A flat, sticky protein surface is easy to cover and hard to cover well. The site here mixes an exposed β-strand, which offers its backbone to any partner strand, with greasy patches supplied by leucine, methionine, tryptophan and phenylalanine. Scattered around them are positive charges and one prominent acid. A binder has to satisfy the strand, fill the greasy patches and avoid putting the wrong charge in the wrong place. The target is a phage protein from Bacillota, and the binder is a 64-residue miniprotein. Everything below, from the structures to the verdict on each change, was computed, and nothing was measured in a lab.

Target sequence: MIKINSIELPALTDYIVSIMDISKAERNANGTVIIERIATKRKIELAFGLLTREQLSQVLNLVAPVFFTVEYVDPQDNAIKTGTFYCGDRSAGGLRYKNGRMSWKGIKFNLIER

Starting binder sequence: FSEEEKEEVLKEAREFAEWAADMLRKNGFRATAVLKSDVEESDDELFINVELRWTNEKAEKALQ

The two are predicted to dock like this:
């Protein structure tokens, strides 16, 4: 379950929460790897099922603000977490026509912590 | 599906894809929608491969 500004995303089929550590890895004089953490940020990768025109409109309107509040259950520890995110670049997809209806298939994008 | 039906579906797909890109542009994204295939038939459905791409330009500026 994931919500943007307290509104649940429609037709979400999967999401993955990951940590983006910005780090620098070097070896010291002894050959030991030294890892210097510069920043830690969360990323939520969203994958949607079939989206009607209305549902796609809802999704796009929810991520339209520059920044927004995301509430989600982190699958790694089953805990409710919140944060400020923005919509990442890119998507892919296609259009499926069946039973007189056209829907988006394969919409995916990321939410990136501020 | 008849060839006439496929042609009508392709026209609707083009309109839908452009609508999605326009919606993104209205909300401050740089966006494009390009149909990457003809109508593909499988079972009782048709599929059109579409590349909908966007860049969140507002967020890029705000993070600078």
């Amino acid at each position: 379950m994931i919500k943007i500004n307290s509104i649940e995303l429609p037709a979400l089929t999967d999401y993955i929460v990951s940590i983006m550590d910005i780090s620098k890895a070097e070896r010291n004089a002894n050959g030991t790897v030294i890892i210097e953490r510069i920043a830690t940020k969360r990323k939520i990768e969203l994958a949607f099922g079939l989206l009607t025109r209305e549902q796609l409109s809802q999704v796009l309107n929810l991520v339209a603000p520059v920044f927004f509040t995301v509430e989600y259950v982190d699958p790694q520890d089953n805990a409710i977490k919140t944060g400020t995110f923005y919509c990442g670049d890119r998507s892919a997809g296609g259009l499926r026509y069946k039973n007189g209806r056209m829907s988006w298939k394969g919409i995916k994008f990321n939410l990136i912590e501020r | 599906f008849s060839e006439e039906e496929k042609e009508e579906v392709l026209k609707e797909a083009r309109e839908f894809a452009e609508w999605a890109a326009d919606m993104l542009r209205k909300n401050g994204f740089r966006a494009t929608a390009v149909l990457k295939s003809d109508v593909e038939e499988s079972d009782d459905e048709l599929f059109i491969n579409v590349e909908l791409r966007w860049t969140n330009e507002k967020a890029e500026k705000a993070l600078q």

In the starting model, the binder's third strand (residues 45 to 55) lies beside the target strand running from R90 to Y97, and the two share backbone hydrogen bonds. The binder's first helix covers target residues R53, L56, S57, L60, M102 and W104. Its short second helix sits over V66, F67 and Y86. Each step below changed one or more binder residues in the working design, meaning the best version so far.

The first step was a single substitution, F to M at position 16, in the middle of the binder's first helix. Adding it should make binding tighter, by a plain margin, so M16 was carried forward. F16 had touched the target's R53, L95, M102 and W104, and M16 touched the same four. The contacts therefore don't explain the gain. One possibility is that a flexible, unbranched side chain fills this greasy pocket more comfortably than a rigid ring.

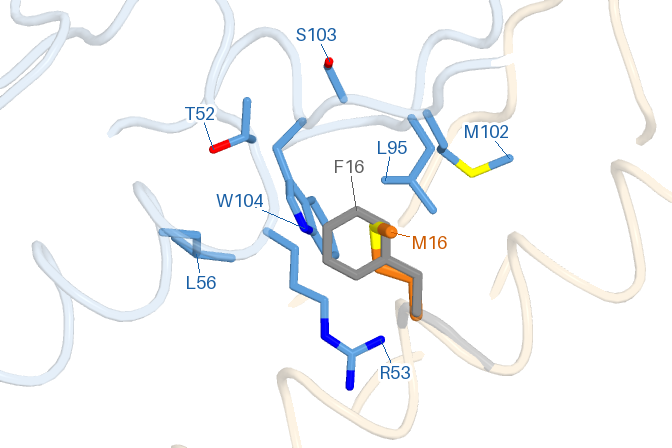
Close-up of F16M, with the old side chain in gray, the new one in orange and target residues including R53, L95, M102 and W104 in blue. These views use one predicted model apiece and draw its polar contacts as dashes; the text follows the consensus of the predictions, so the two can differ.

The second step combined F to H at position 1, E to M at position 12 and M to A at position 23. The effect on binding, judged against the working design, was predicted to be neutral, and the design stayed as it was. F1 had rested on the target's Y97, and H1 lost that contact. M12 kept E12's contact with M102 and added Y97. A23 kept only a faint touch on L60, where M23 had reached both S57 and L60. Gains and losses may have cancelled, but the trio can't be separated.

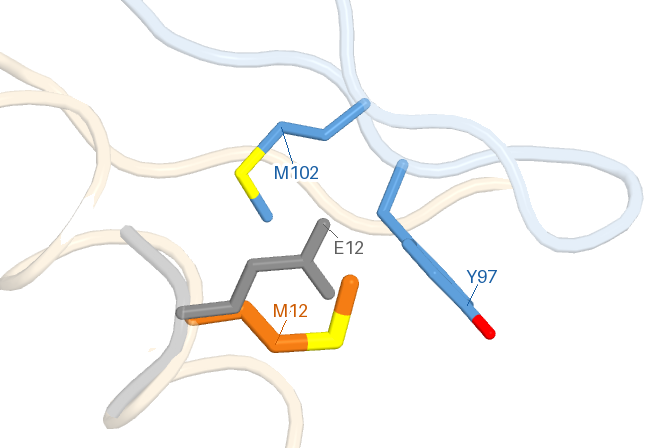
Close-up of E12M beside target residues Y97 and M102.

Next came F to W at position 29, in the loop after the first helix. The binding call against the target was a predicted loss, so F29 stayed. On paper the tryptophan looked richer: F29 touched only C87, while W29 reached V63, A64 and C87, and its side chain hydrogen-bonded to the backbone of A64. Elsewhere, the binder's L52 lost its contact with W104. The new contacts don't explain the result, though the larger side chain may have cost more to accommodate than it returned.

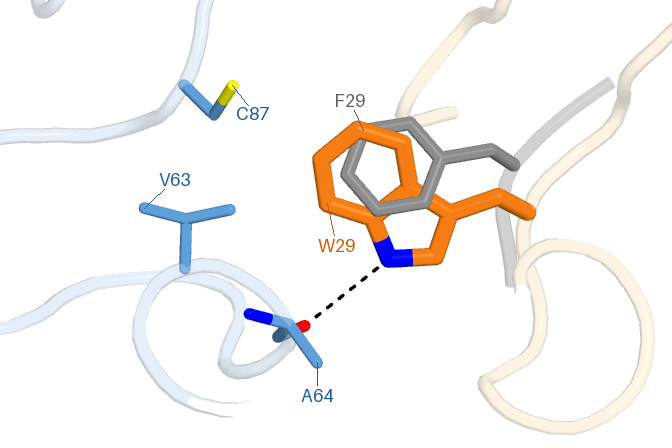
Close-up of F29W beside target residues V63, A64 and C87.

The fourth step made three substitutions: V to G at position 9, N to E at position 27 and K to M at position 58. Predicted affinity for this variant went down, by a large margin, and it was dropped. G9 kept only a trace of V9's contact with Y97. E27 still touched A64, as N27 had. M58 held on to V66 but lost the hydrogen bond that K58's side chain made to the backbone of A64. Glycine also tends to loosen a helix, which may have added to the damage, but no single change can be blamed.

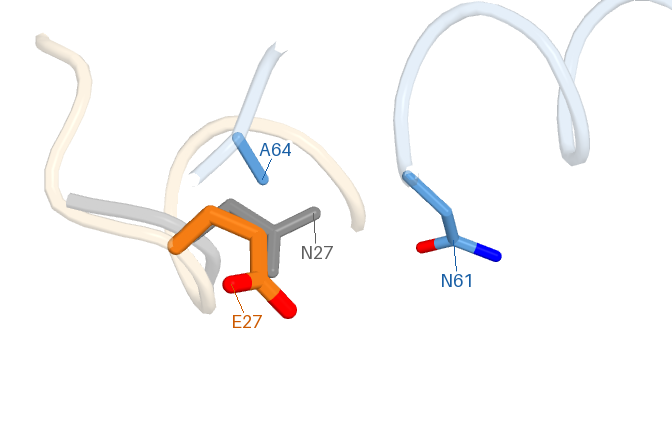
Close-up of N27E beside target residues N61 and A64.

In the fifth step, A became L at position 20, M became L at position 23 and W became M at position 54. Adding them should make binding no different, and the working design was kept. L20 added L56 to A20's contact with W104, and L23 held the same S57 and L60 as M23. W54 had touched C87, D89, R90 and F109, with a side-chain hydrogen bond to the backbone of G88. M54 lost that bond, C87 and D89, but kept R90 and F109 and picked up S91. The extra greasy contact may have offset the lost polar one.

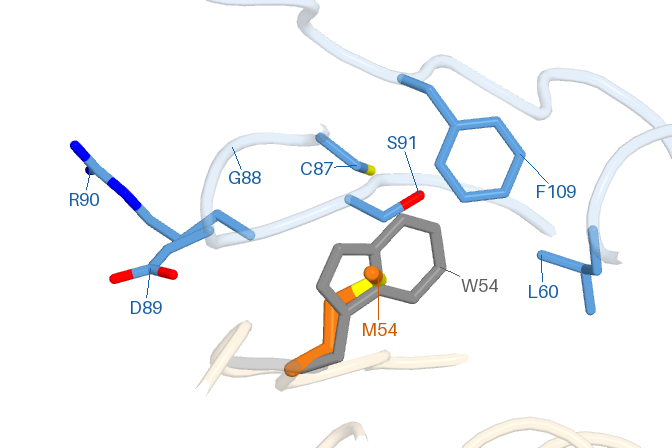
Close-up of W54M beside target residues including C87, G88, R90 and F109.

The next step tested D to Y at position 44, in the loop leading into the binder's third strand. Its effect, judged against the working design, was predicted to be neutral, so D44 remained. D44 formed a salt bridge with the target's K98, while Y44 only brushed Y97 and K98. Losing an ion pair with so little consequence suggests that this one adds little, perhaps because water competes well for charges at an exposed edge.

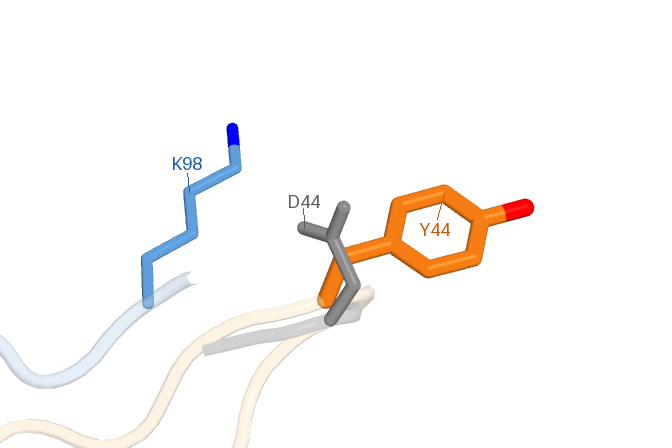
Close-up of D44Y beside target residue K98.

The seventh step joined M to L at position 23, R to E at position 53 and K to R at position 58. The binding call was no change, as predicted, and nothing was carried forward. L23 matched M23 on S57 and L60. E53, on the binder's third strand, made firmer contact with the target's S91 than the binder's R53 had. R58 kept both of K58's interactions, the side-chain hydrogen bond to the backbone of A64 and the contact with V66. Arginine and lysine share a positive charge and a long reach, so that swap was probably conservative.

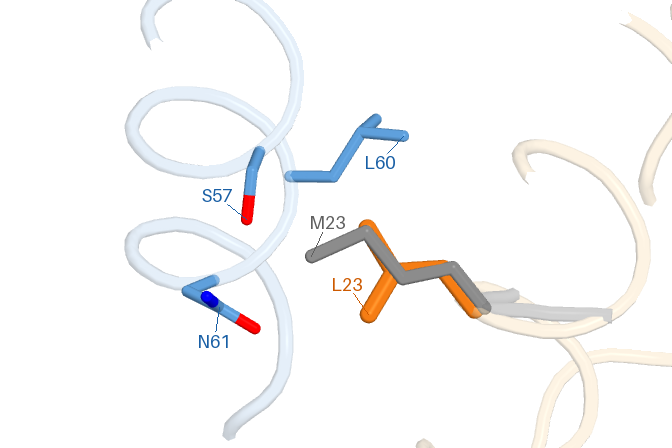
Close-up of M23L beside target residues S57, L60 and N61.

Step eight put together W to M at position 54, T to I at position 55 and K to P at position 58. Predicted affinity for this variant went down, and it was set aside. M54 kept only R90 and lost the strand's backbone hydrogen bond there, I55 lost T55's contact with D89, and P58 swapped K58's interactions with A64 and V66 for a contact with Y86. M16 also let go of L95 and M102. Proline is rigid and has no side-chain charge or hydrogen-bonding group, so it could not replace what K58 did. Whether it caused the wider disturbance is unproven.

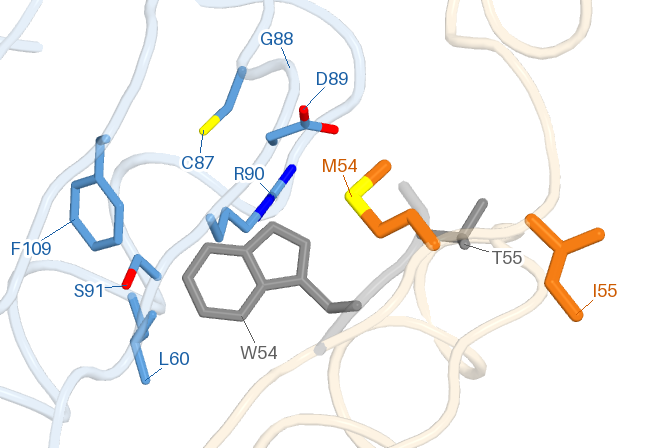
Close-up of W54M and T55I beside target residues including C87, D89, R90 and F109.

The ninth step introduced E to R at position 12, W to P at position 19 and L to S at position 46. Adding them should make binding weaker, and the working design stood. R12 exchanged E12's contact with M102 for a side-chain hydrogen bond to the backbone of G100. P19 lost W19's contacts with the target's R53 and S57. S46 kept the backbone pairing with Y97 but not L46's side-chain contact. Proline inside a helix is usually disruptive, and two greasy contacts vanished as well, so the decline is unsurprising even though its source is shared.

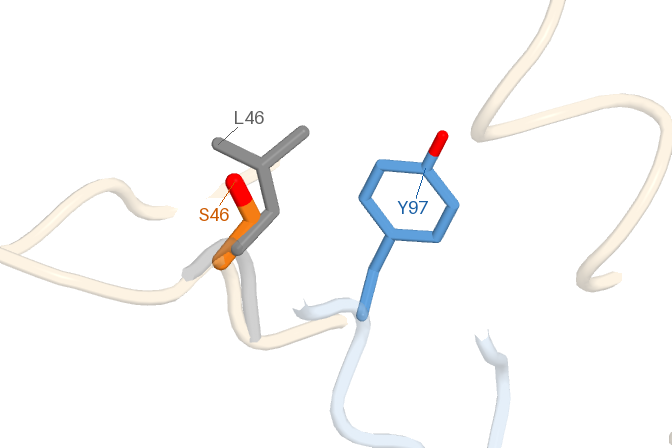
Close-up of L46S beside target residue Y97.

Then T to I at position 55 was tried alone, near the end of the binder's third strand. Judged against the working design, its effect was predicted to be neutral, so T55 stayed. Both side chains touched the target's D89. Trading a small polar group for a greasy one beside an acid seems to have been tolerated here, with no gain to show for it.

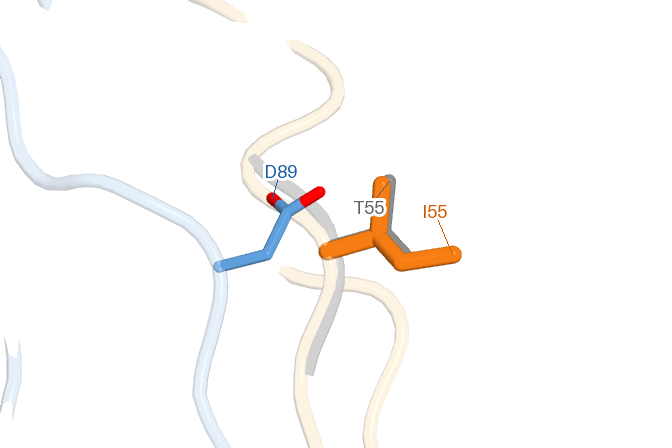
Close-up of T55I beside target residue D89.

The eleventh step combined M to L at position 23, N to L at position 27 and E to K at position 60. The binding call was a predicted gain, a plain one, and all three substitutions entered the working design. L23 again kept S57 and L60. L27, near the end of the first helix, widened N27's contact with A64 to include L60 and N61. On the second helix, E60 had sat close to D89, acid near acid, and K60 turned that clash into a salt bridge. Better greasy cover and repaired charge are both plausible reasons, but the step doesn't divide the credit.

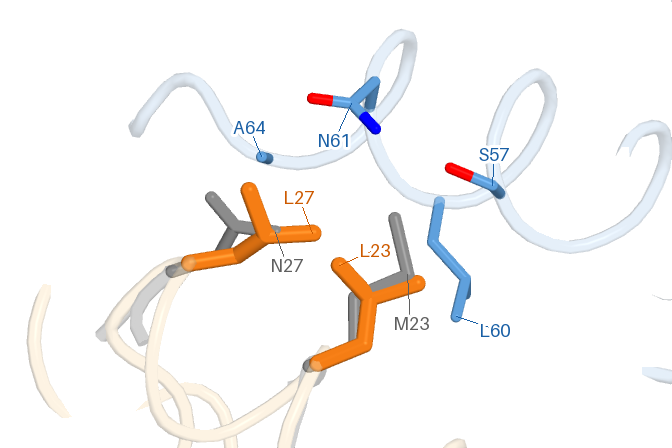
Close-up of N27L and M23L beside target residues S57, L60, N61 and A64.

Step twelve changed E to M at position 12, L to Y at position 52 and W to R at position 54. Predicted affinity went down, and the changes were discarded. M12 again touched both Y97 and M102. Y52 hydrogen-bonded to W104 and touched S91 and I107, while its strand's backbone pairing moved from A92 to S91. R54 paired with the backbone of D89 instead of R90, and lost W54's contacts with L60 and F109. New polar bonds evidently didn't make up for a strand that had shifted and lost greasy cover, though the blame can't be assigned to one residue.

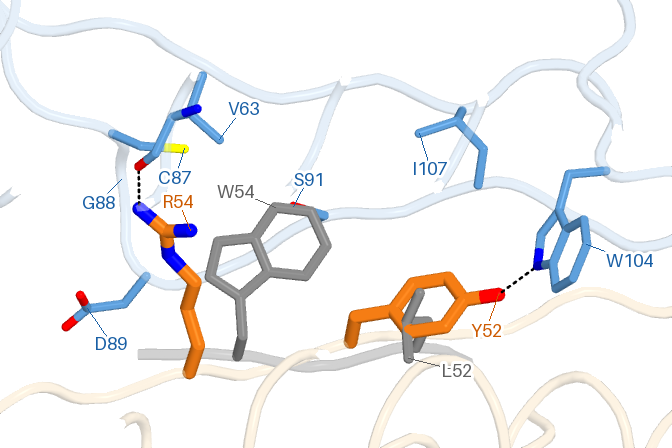
Close-up of W54R and L52Y beside target residues including C87, D89, S91 and W104.

The next step paired L to K at position 27 with E to Q at position 18 and L to I at position 35. Adding them should make binding weaker, so L27 held its place. Positions 18 and 35 had no steady target contact before or after. K27 kept A64 and hydrogen-bonded to N61, but lost L60. A charged side chain is a poor match for a greasy neighbor, which may account for the drop, although the other two changes could have acted within the binder itself.

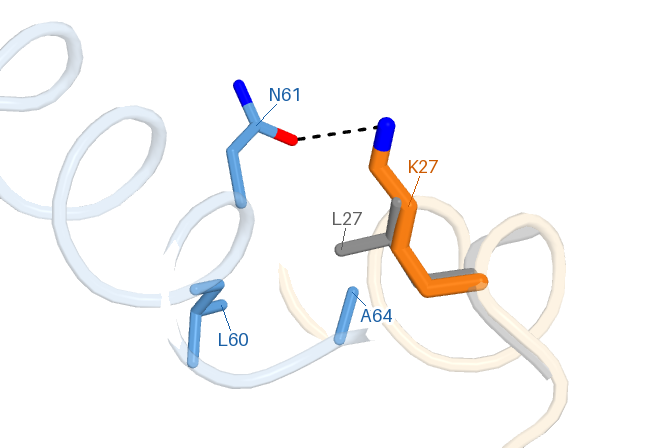
Close-up of L27K beside target residues L60, N61 and A64.

The fourteenth step brought N to E at position 49, W to M at position 54 and T to I at position 55. Its effect, judged against the working design, was a predicted improvement, and all three were carried forward. E49 only grazed G93 and G94, as N49 had. M54 gave up W54's contacts with L60 and R90's side chain and its bond to G88, but kept C87, F109 and the backbone pairing with R90. I55 still touched D89. The contact list shrank, so it doesn't explain the gain; a slimmer, more flexible side chain at 54 may simply fit with less strain.

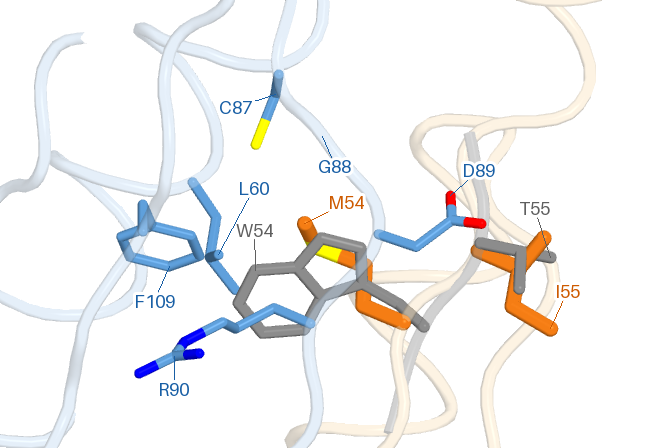
Close-up of W54M and T55I beside target residues including C87, D89, R90 and F109.

Step fifteen made A to V at position 20, E to D at position 45 and L to R at position 52. The binding call was a predicted loss, and a large one, so the design was unchanged. V20 kept A20's contact with W104. D45 kept a salt bridge with R96 and gained one with K98. R52 lost L52's contact with W104 and instead hydrogen-bonded to the backbone of A92. Nearby, F47 let go of G94 and L95. Placing a charge where a leucine had met a tryptophan is the likeliest culprit, but it wasn't tested alone.

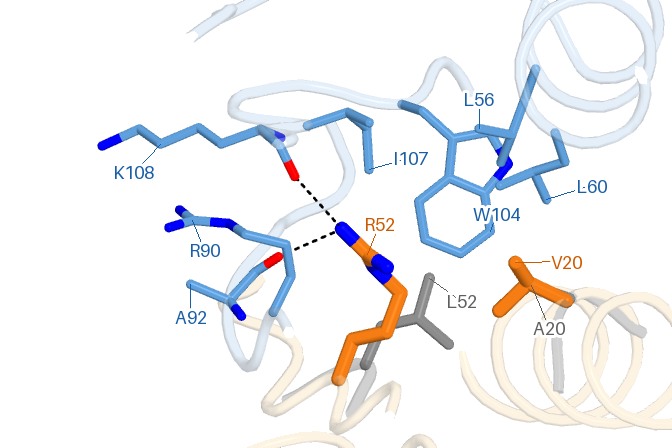
Close-up of L52R and A20V beside target residues including L56, A92 and W104.

After that, E to S at position 45 was tried alone, at the start of the third strand. Predicted affinity stayed the same, and E45 was kept. E45 had formed a salt bridge with R96 and touched K98, while S45 merely touched R96. D44 made additional contact with K98, and F47 moved from G94 and L95 toward R96. As at position 44, a surface ion pair could go without a visible penalty.

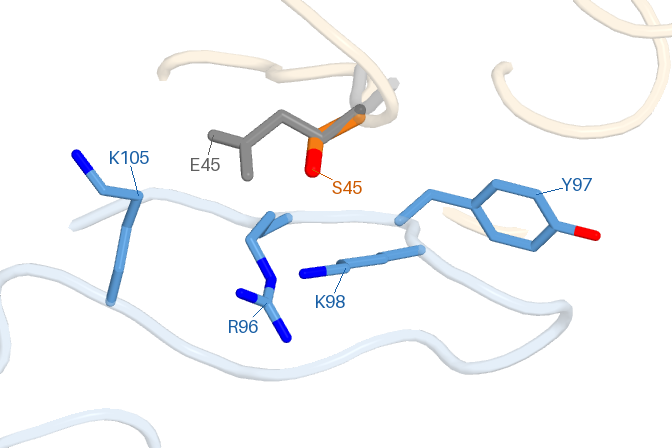
Close-up of E45S beside target residues R96, Y97, K98 and K105.

The seventeenth step made L to A at position 24, E to Y at position 51 and A to L at position 62. Adding them should make binding weaker, and they were not kept. A24 was too short to hold L24's contact with L60. Y51 made only slight contact with A92, and L52 lost its backbone pairing with that residue. L62 did gain V66 alongside A62's contact with F67. The lost leucine contact and the disturbed strand are both candidate causes, and the added bulk at 62 did not rescue the variant.

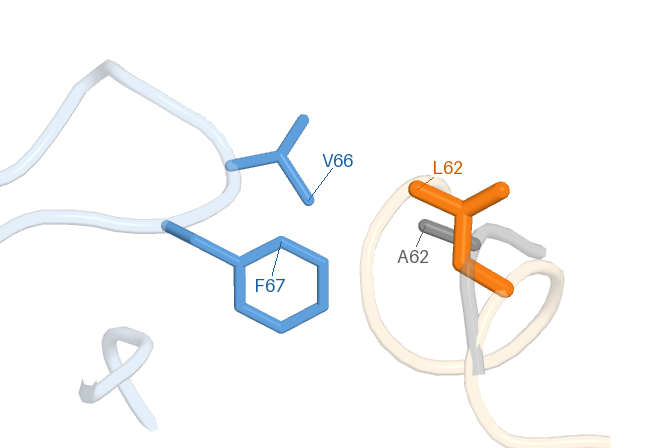
Close-up of A62L beside target residues V66 and F67.

The eighteenth step was V to I at position 50, in the middle of the third strand. Its effect, judged against the working design, was predicted to be neutral, so V50 remained. Both residues paired through the backbone with G93 and touched G94, L95 and W104. One extra carbon on an already greasy side chain brought no new contact, which fits the flat result.

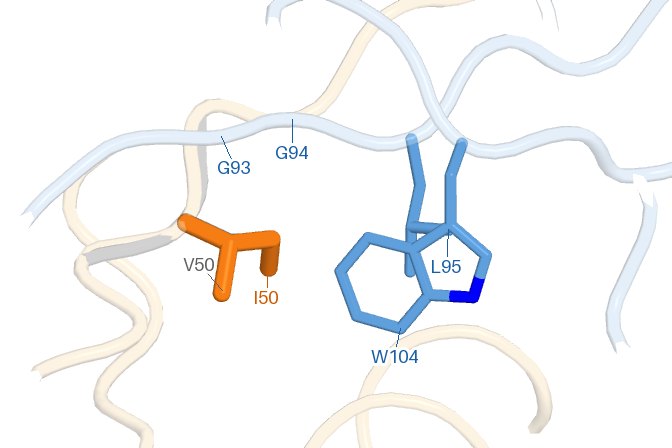
Close-up of V50I beside target residues G93, G94, L95 and W104.

That leaves the design from step fourteen as the overall best, predicted to bind far better than the starting binder. It carries M16, L23, L27, E49, M54, I55 and K60.

Final binder sequence: FSEEEKEEVLKEAREMAEWAADLLRKLGFRATAVLKSDVEESDDELFIEVELRMINEKAKKALQ

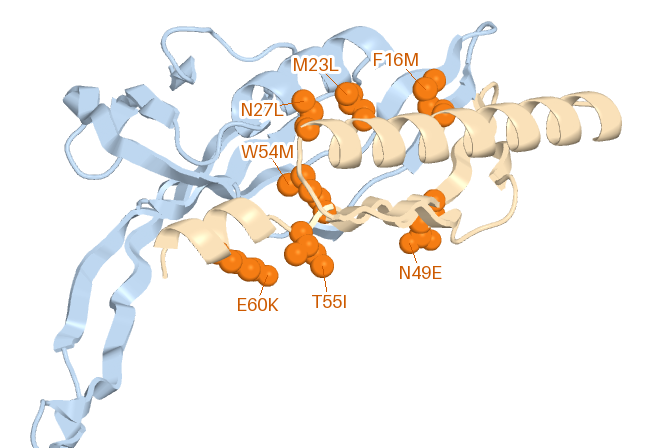
The whole final complex, with the target in pale blue, the binder in pale orange and the side chains that differ from the start shown as orange spheres.

What does this target want from a binder? The predictions favor a first helix with a greasy face. Methionine at 16 is the clearest lesson, since it was tested alone. Leucine at 27 came in with a gain, and the variants carrying glutamate or lysine there fell, though always in company. Leucine at 23 looks safe rather than decisive, as it appeared in two neutral combinations and one improved one. Leucine at 24 and tryptophan at 19 are worth keeping, because variants that lost their contacts did worse.

The third strand should keep its backbone pairing with the target from G93 to Y97, and its greasy residues facing W104 and L95. Valine or isoleucine serves equally at 50. At 52, leucine is the cautious choice, as both variants with a larger polar or charged side chain were predicted weaker. At 54, methionine can replace tryptophan, but its results ranged from worse to better depending on its companions. Isoleucine at 55 was neutral by itself.

Charge matters unevenly. A positive residue at 60 suits the acid D89 better on chemical grounds, and arrived with a gain. A long positive side chain at 58 can reach the backbone of A64, and lysine and arginine both seem acceptable, while variants with methionine or proline there did worse. The acids at 44 and 45 appear optional. What the predictions advise against is charge in greasy spots, proline or glycine within the first helix, and trusting a longer contact list by itself: tryptophan at 29 gained contacts and still lost ground.